# Designing a nanobody against a DUF1795 protein

The target is the DUF1795 domain-containing protein from Longimicrobium terrae.

Target sequence: MAVLLLAASVLQASAQEVRPPARIPSFTMMDSSRYEQREMGIRYAYRFADSTQHVAATAFVYPVPAERLAKPAAEQIAEEAREFVASLDGGIGQGWYRSVTVVVDTARAWDATDGSHPGHLVAAVLRRDDGNLASFMHLMLLGDHYVKTRLTLPAEEWRTSMAPNFGPDLFAALAPPAPAPR

Starting nanobody, numbered sequentially rather than by an antibody scheme: QVQLQESGGGLVAAGGSLRLSCAASGNVSGIDIMGWYRQAPGKERELVASITDFGLTPYADSVKGRFTISRDNAKNTVYLAMASLKPEDTAVYYCAAVRETPHIFLGDVSKTYYYWGQGTQVTVSS

Modelled complex:
């Protein structure tokens, strides 16, 4: 009785502890929705504060596949990131862009007060006749769930915009960064 | 889950104009791509124009400069303004909406995440 209740409580608490905030710097959550397929988890749509910029910002919280959970955390992250990168060519076949160049594809841990969380960063340039886009994917493991952000904006705006901070700022809200050095 | 209602099709002389509309209703959360496809008799369905919630608007090469896609976010509605119409534009035009997933980047398709309207006929007479 007690062992089963404790195990159920831990599983429930772990699944419910990841809750993206309604507000983070420069972004406000506009919507959240749960997918029917459990493996896709929950999508959270955010609006960038400067409405004059064309920014798409989305966060996902979804479970690590059961068959992947026995693997080391670094491999869980690497496999998910590899699948994301492999999916980028799909947009060429659909006419979204003529080509894609992956400019960053690297492991990047999130160092928080509760420890280091394995993670990954992908940045890509989507080449189009009507102006290029920069697209960023930040990925972090938090317990047995992935936290993934996607941010897309016009490529000419990415150096001067605060919008690319979306991923790190969301991660900071979920896993506060380590406080040192001052 | 998502219902798409097209309007604006019809018969028009070559060189004329039409404006198609597509209103989305139901669970529209997570719809980040809307667009138009067309299918002429005996041909495969092809992309005409798409638009994302942040304004990315790819066009088929055959319609660039003649067609303009736009979106009214408050109404969850997309429009296709068609100008300088040609007989080869004759087709059934379908509105489509795509729901983003964590596993699929923008524009990658699974048929299970696409929603389609019933189609509206556009006929351009010579």
């Amino acid at each position: 009785m007690a062992v089963l209740l404790l195990a159920a409580s831990v599983l429930q608490a772990s699944a419910q502890e990841v809750r993206p905030p309604a507000r983070i710097p420069s972004f406000t959550m506009m919507d959240s929705s749960r997918y029917e397929q459990r493996e896709m988890g929950i999508r959270y749509a955010y609006r960038f504060a400067d409405s004059t910029q064309h920014v798409a910002a989305t966060a996902f919280v979804y479970p690590v596949p059961a068959e992947r959970l026995a693997k080391p955390a670094a491999e869980q992250i690497a496999e998910e990131a590899r699948e994301f990168v492999a999916s980028l060519d799909g947009g060429i076949g659909q006419g979204w862009y003529r080509s894609v160049t992956v400019v960053v594809d690297t492991a990047r841990a999130w160092d928080a007060t509760d420890g280091s969380h394995p993670g990954h960063l992908v940045a890509a340039v989507l080449r189009r006749d009507d102006g290029n886009l920069a697209s960023f994917m930040h990925l972090m493991l938090l317990g047995d769930h992935y936290v993934k952000t996607r941010l897309t904006l016009p490529a000419e705006e990415w150096r001067t915009s605060m919008a690319p901070n979306f991923g790190p700022d969301l991660f900071a809200a979920l896993a506060p960064p380590a406080p040192a050095p001052r | 889950q998502v219902q798409l209602q097209e309007s604006g099709g019809g018969l028009v002389a070559a060189g004329g104009s039409l404006r198609l509309s597509c209103a989305a209703s139901g669970n529209v959360s997570g719809i980040d791509i809307m667009g138009w496809y067309r299918q002429a008799p005996g041909k495969e369905r092809e992309l005409v124009a798409s638009i994302t919630d942040f304004g990315l608007t790819p066009y088929a090469d055959s319609v660039k400069g003649r067609f303009t896609i736009s979106r009214d976010n408050a109404k969850n509605t997309v429009y296709l303004a068609m100008a300088s119409l040609k007989p080869e534009d004759t087709a059934v035009y379908y509105c489509a909406a795509v729901r983003e997933t964590p596993h699929i980047f923008l524009g990658d398709v699974s048929k299970t995440y696409y929603y389609w309207g019933q189609g509206t006929q556009v006929t351009v007479s010579s």

All structures and binding outcomes here are predictions from computer-generated interfaces, not measurements.

## CDR2 and CDR3 against the target's strands

If you put aspartate in place of Phe54 in CDR2 and serine in place of Thr101 in CDR3, predicted binding goes down. In the starting design, our first baseline, Phe54 rests against the target's His54, Val55, Ala56, Leu133 and Thr152. Thr101 meets target Met40 and makes a backbone hydrogen bond with Arg150. The variant cannot be placed reliably. A charge probably suits the largely nonpolar patch poorly, though either mutation could be responsible.

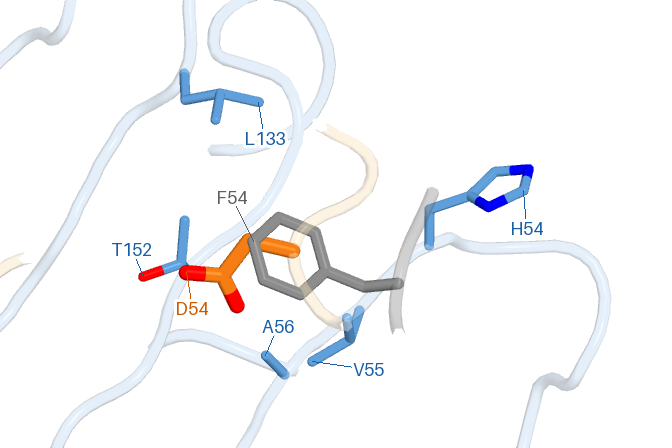
Aspartate (orange) in place of Phe54 (gray), overlaid on the earlier pose, with target His54, Val55, Ala56, Leu133 and Thr152 in blue. Dashes in these pictures mark polar contacts in a single prediction; some don't hold up in repeat predictions, and the text doesn't count them.

With asparagine in place of Thr101 and valine in place of Ile104, both in CDR3, the modelled interface is plausibly as stable as before. Asn101 only grazes target Met40, and Val104 leans on target Ser87. Neither keeps its predecessor's backbone hydrogen bond with Arg150. New contacts elsewhere, including a salt bridge from binder Asp53 to target Arg43, may compensate. The baseline stays.

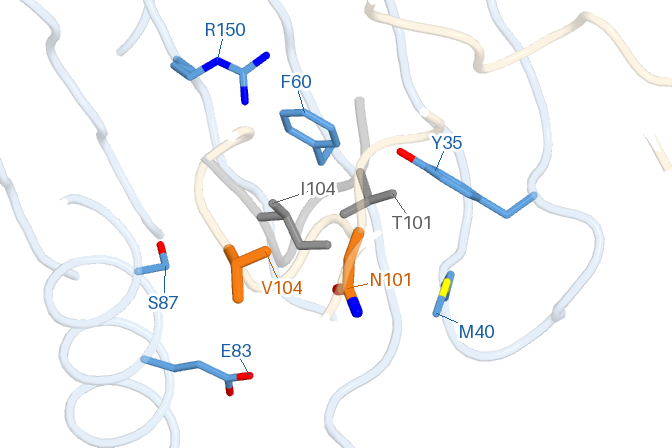
Asparagine in place of Thr101 and valine in place of Ile104, near target Met40, Ser87 and Arg150.

## CDR1 and its neighbouring loops

The binder bearing valine in place of Gly30 in CDR1 and arginine in place of Ile51 in CDR2 is predicted to underperform the baseline. Gly30 only brushes target Asp31 and Arg43, as Ile51 does Trp96. With no dependable structure for the variant, these faint contacts do not explain the loss.

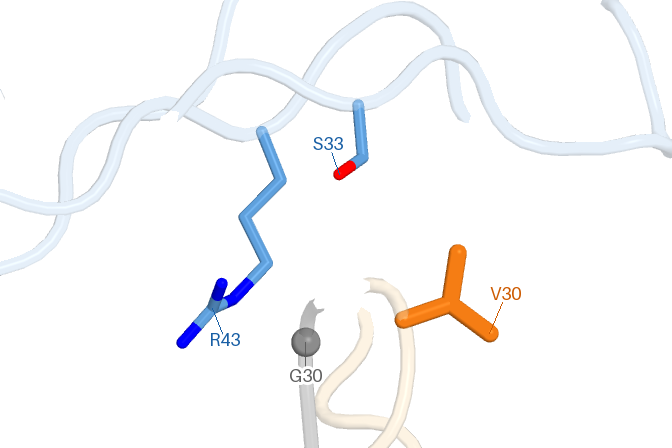
Valine in place of Gly30, beside target Ser33 and Arg43.

Put serine in place of Asn27 in CDR1 and arginine in place of Ile104 in CDR3, and predicted binding goes up. Asn27 has no consistent partner, whereas Ser27 hydrogen-bonds to target Glu36, a natural pairing of hydroxyl and carboxylate. Arg104 lies against target Ser87, and the backbone bond with Arg150 is absent from this model. Either mutation could supply the gain, and both enter the baseline.

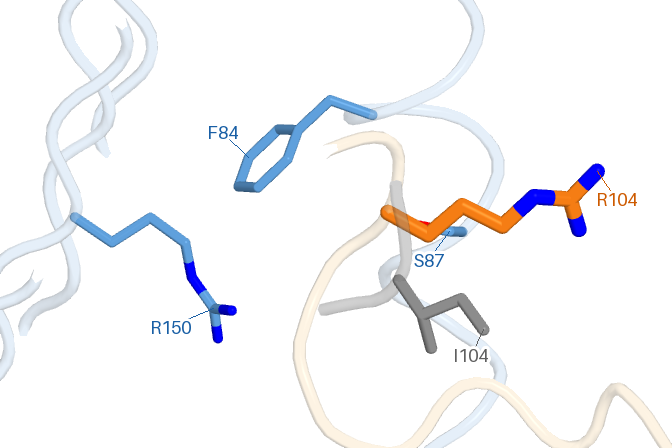
Arginine in place of Ile104, with target Phe84, Ser87 and Arg150.

With asparagine in place of Ser29 and tyrosine in place of Ile33, both in CDR1, the computed interface is plausibly less stable. Ser29 makes only glancing contact with target Ser33, while Ile33 sits against target Trp96. The variant has no trustworthy pose. Tyrosine may be too bulky beside the tryptophan, but its effect cannot be separated from the asparagine's.

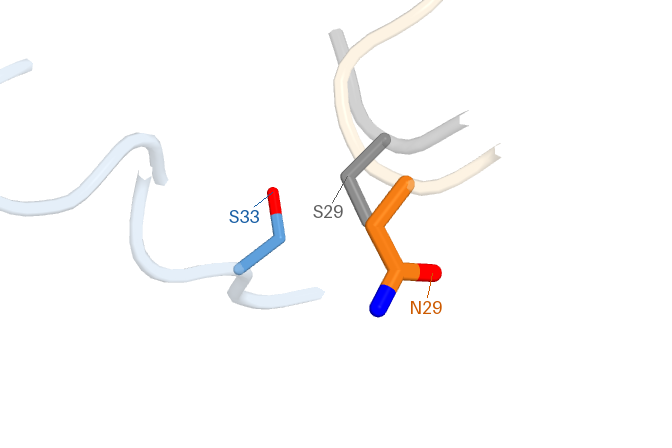
Asparagine in place of Ser29, next to target Ser33.

The design with serine in place of Gly30 alone underperforms the baseline in the prediction. Glycine skims target Ser33 and Arg43, whereas serine settles against Tyr35. The binder's Ser29 gains hydrogen bonds with target Ser33 and Arg43, but Ser27 loses its bond to Glu36. Glycine may allow a CDR1 shape that is worth more than the added contacts.

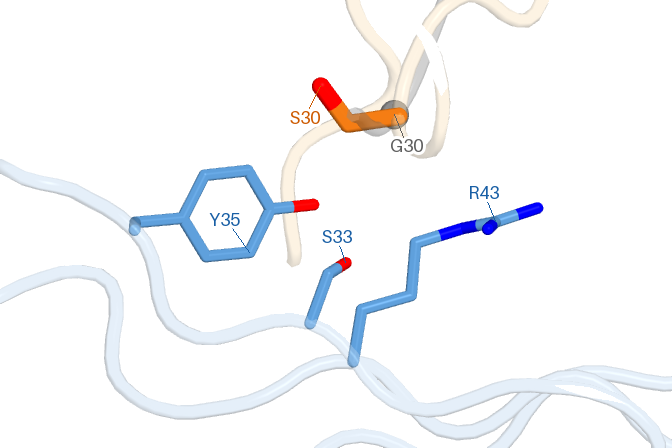
Serine in place of Gly30, among target Ser33, Tyr35 and Arg43.

If you put tyrosine in place of Gly30 and glutamate in place of Ile33, predicted binding drops sharply. The variant cannot be positioned with confidence, so only the old CDR1 contacts guide us. A large ring may not fit where glycine approaches target Ser33 and Arg43, and a carboxylate is probably a poor substitute for isoleucine against target Trp96.

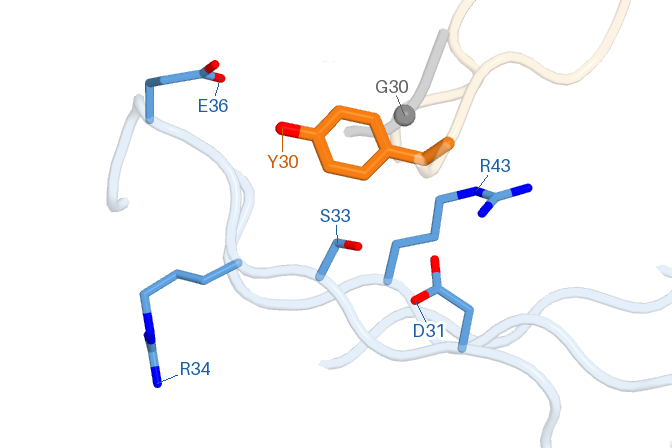
Tyrosine in place of Gly30, with target Asp31, Ser33, Arg34, Glu36 and Arg43.

The modelled interface with glutamate in place of Ser27 is plausibly less stable. The serine's hydrogen bond to target Glu36 gives way to a close approach between negative charges, making repulsion the likely cause. Away from CDR1, binder Tyr114 also loses its hydrogen bond to target Gln94.

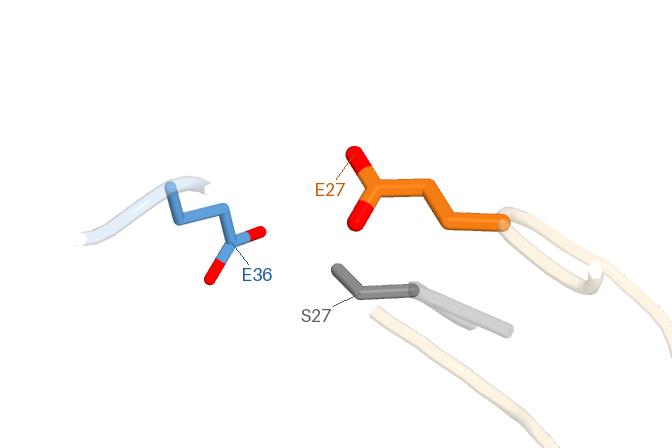
Glutamate in place of Ser27, beside target Glu36.

## Along CDR3

The binder bearing phenylalanine in place of Pro102 and glutamine in place of Gly107 is predicted to fall far below the baseline. Pro102 nestles among target Tyr35, Met40, Phe60 and Tyr62, with a backbone hydrogen bond to Lys148. Gly107 passes lightly over target Gly90, Gly91, Gln94 and Trp96. No reliable pose emerges for the variant. Proline and glycine both have unusual backbone preferences, so either replacement could distort the loop as well as crowd it.

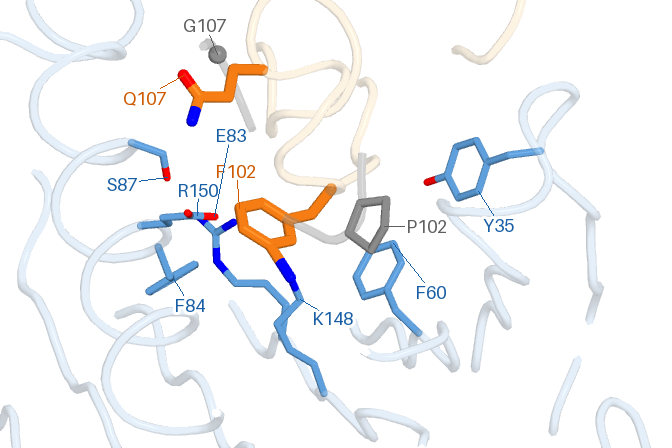
Phenylalanine in place of Pro102 and glutamine in place of Gly107, with target Tyr35, Phe60, Ser87 and Lys148.

Put aspartate in place of Tyr113 and alanine in place of Tyr114, and predicted binding stays about the same. Tyr113 touches target Met40, and Tyr114 both touches and hydrogen-bonds to target Gln94. Neither replacement holds a lasting contact, although binder Phe105 gains a backbone bond with target Arg150. These tyrosines at the end of CDR3 appear dispensable, but the mutations are not kept.

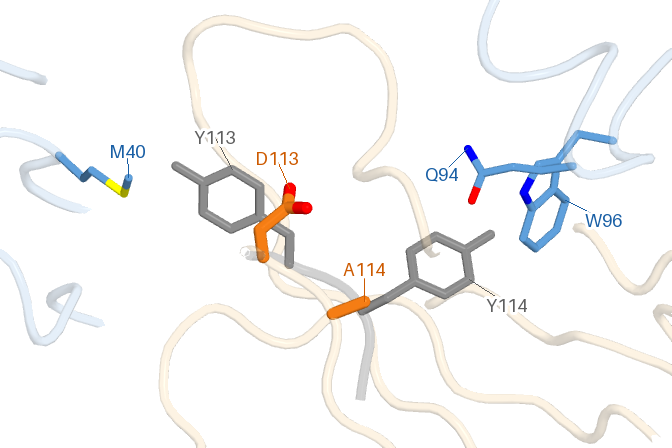
Aspartate in place of Tyr113 and alanine in place of Tyr114, with target Met40, Gln94 and Trp96.

With valine in place of Glu100 and asparagine in place of Asp108, the computed interface is plausibly much less stable. Glu100 forms salt bridges with target Arg43 and Arg150, lies against Phe60 and makes a backbone hydrogen bond with Tyr35. Asp108 hardly reaches target Ser87. The variant's placement is uncertain, but valine cannot pair with arginines, so it is the stronger suspect.

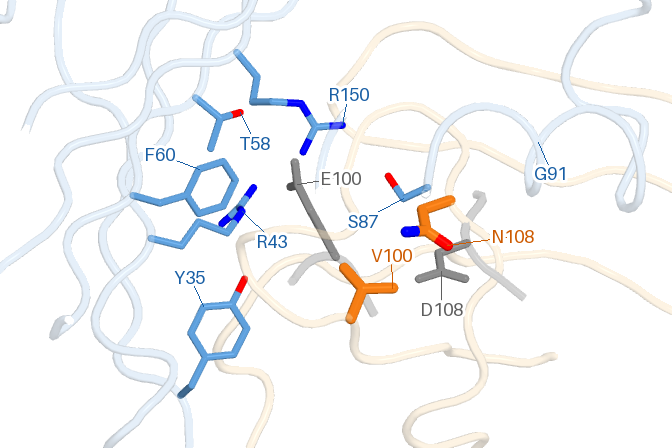
Valine in place of Glu100 and asparagine in place of Asp108, with target Tyr35, Arg43, Ser87 and Arg150.

The design carrying valine in place of Ser50 in CDR2 and phenylalanine in place of Glu100 underperforms the baseline by a wide predicted margin. Ser50 normally sits against target Trp96, and the variant yields no dependable pose. Both designs that remove the charge facing target Arg43 and Arg150 fare badly, which suggests that it matters, although neither changes Glu100 alone.

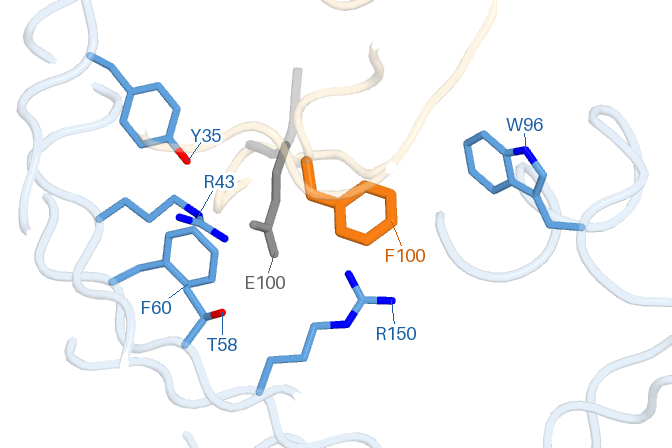
Phenylalanine in place of Glu100, near target Tyr35, Arg43, Phe60 and Arg150.

## CDR2 and the target's Trp96 loop

If you put isoleucine in place of Pro58 in CDR2, predicted binding goes up. Proline contacts target Trp96, and isoleucine reaches Gly95 as well, so its branched nonpolar side chain may cover this loop better. Elsewhere, binder Gln1 and Ser29 gain hydrogen bonds to target Glu36 and Asp31, while binder Ser27 and Tyr114 lose theirs. The Ser27 bond therefore seems not to be essential. Ile58 joins the baseline.

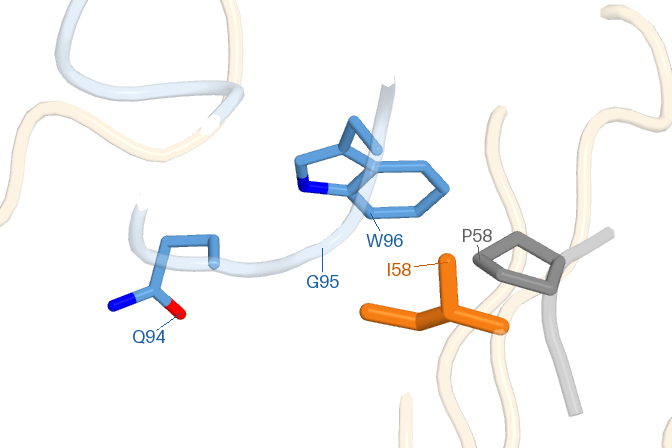
Isoleucine in place of Pro58, with target Gln94, Gly95 and Trp96.

With threonine in place of Ser50 and arginine in place of Tyr113 in CDR3, the modelled interface is plausibly less stable. Thr50 keeps only a trace of serine's contact with target Trp96, and Arg113 gives up tyrosine's contacts with target Gln37 and Met40. A new salt bridge from binder Arg99 to target Glu36 apparently does not compensate. Since an earlier design tolerates losing Tyr113, the threonine or the added positive charge may be to blame.

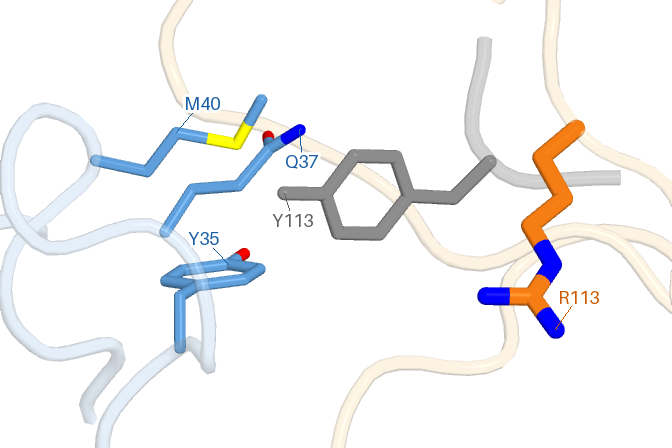
Arginine in place of Tyr113, with target Tyr35, Gln37 and Met40.

The binder bearing leucine in place of Gly30 in CDR1 and isoleucine in place of Ser50 is expected to underperform the baseline. Where glycine merely grazes target Arg43, leucine presses against Ser33, Tyr35 and Arg43, and Ile50 retains the contact with target Trp96. The contacts do not explain the decline, though it fits the other losses seen when either small residue grows.

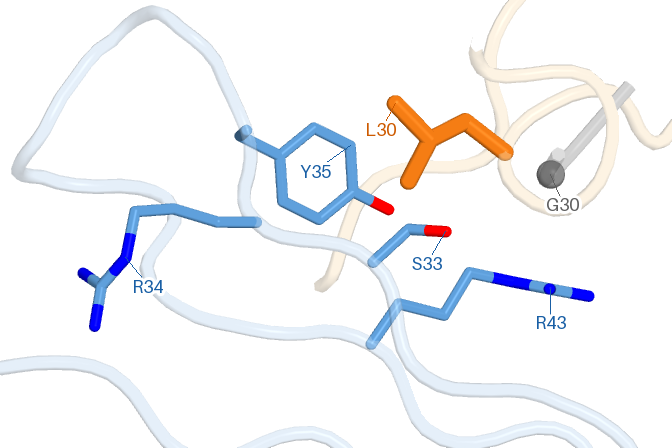
Leucine in place of Gly30, among target Ser33, Arg34, Tyr35 and Arg43.

## CDR3 beside the target's helix

Put phenylalanine in place of Arg104 and arginine in place of Phe105, and predicted binding goes down. Phe105 lies among target Leu88, Tyr97, Leu126 and Arg150, where Arg105 finds no stable contact. Phe104 only brushes target Ser87 and Arg150, without the backbone bond to Arg150 that Arg104 makes in the current baseline. The mostly hydrophobic pocket probably prefers a ring to a charge, and moving the ring one position along does not refill it.

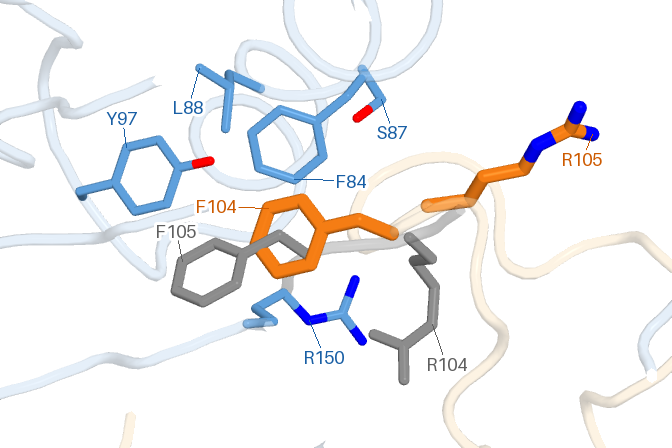
Phenylalanine in place of Arg104 and arginine in place of Phe105, with the old binder overlaid on the new pose near target Leu88, Tyr97 and Arg150.

With serine in place of Thr57 in CDR2 and phenylalanine in place of Leu106 in CDR3, the computed interface is plausibly more stable. Position 57 scarcely touches the target in either form. Leu106 contacts target Trp96 and shares a backbone hydrogen bond with Gly91. Phe106 lacks that bond but spreads across Trp96, Tyr97 and Leu126, while binder Phe105 adds contacts with target Ser87 and Ser135. Fuller aromatic packing may outweigh losses such as the bond from binder His103 to target Glu80, though Ser57 could also contribute. Both mutations enter the baseline.

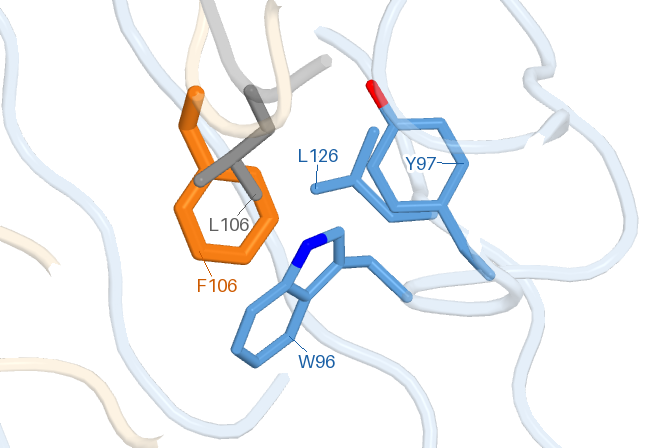
Phenylalanine in place of Leu106, with target Trp96, Tyr97 and Leu126.

The design with tyrosine in place of Asp32 in CDR1 and proline in place of Gly107 in CDR3 is predicted to underperform the baseline badly. Position 32 has no regular partner before or after. Gly107 skims target Gly90, Gly91, Gln94 and Trp96, whereas proline skims only Gln94. Contacts elsewhere are both gained and lost, leaving the size of the drop unexplained. Proline may force an unsuitable bend on the loop.

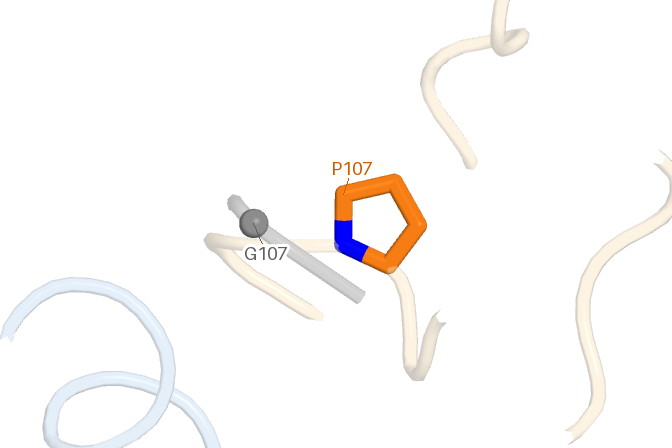
Proline in place of Gly107, with the old binder overlaid on the new pose and no target residue close enough to draw.

## The whole interface

The best design overall carries serine in place of Asn27, serine in place of Thr57, isoleucine in place of Pro58, arginine in place of Ile104 and phenylalanine in place of Leu106. Its predicted binding is far better than that of the starting design, and its interface is modelled with moderate confidence.

Final sequence: QVQLQESGGGLVAAGGSLRLSCAASGSVSGIDIMGWYRQAPGKERELVASITDFGLSIYADSVKGRFTISRDNAKNTVYLAMASLKPEDTAVYYCAAVRETPHRFFGDVSKTYYYWGQGTQVTVSS

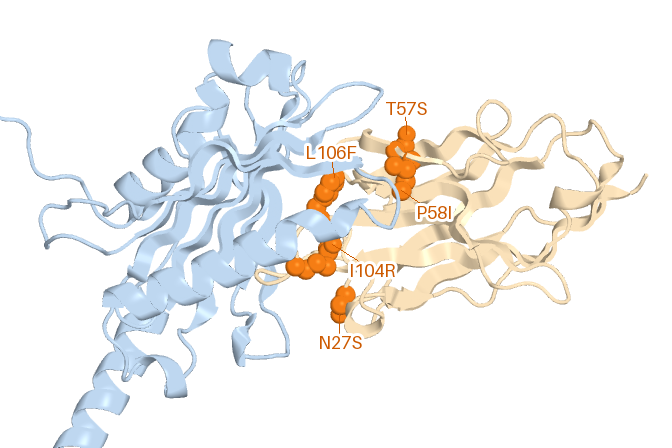
The final complex, with the target pale blue, the binder pale orange and the side chains that differ from the start as orange spheres.

The predictions favor a binder whose CDR3 carries most of the interface. That means an acidic residue at 100 to pair with target Arg43 and Arg150, a compact proline at 102 among target Tyr35, Phe60 and Tyr62, and a backbone able to hydrogen-bond with target Lys148 and Arg150. Aromatic rings at 105 and 106 suit the hydrophobic surface formed by target Leu88, Trp96, Tyr97 and Leu126. From the other loops, the predictions favor isoleucines at 33 and 58 and a small serine at 50 around target Trp96, with phenylalanine at 54 against target Ala56. Binder positions 104, 113 and 114 appear more forgiving.

Single mutations argue against a negative charge at binder position 27, beside target Glu36, and against even a small side chain in place of Gly30. Paired mutations, which assign blame less surely, argue against replacing Gly107, removing the charge of Glu100, enlarging Ser50 or Pro102, and putting charged residues at the hydrophobic positions 33, 54 and 105.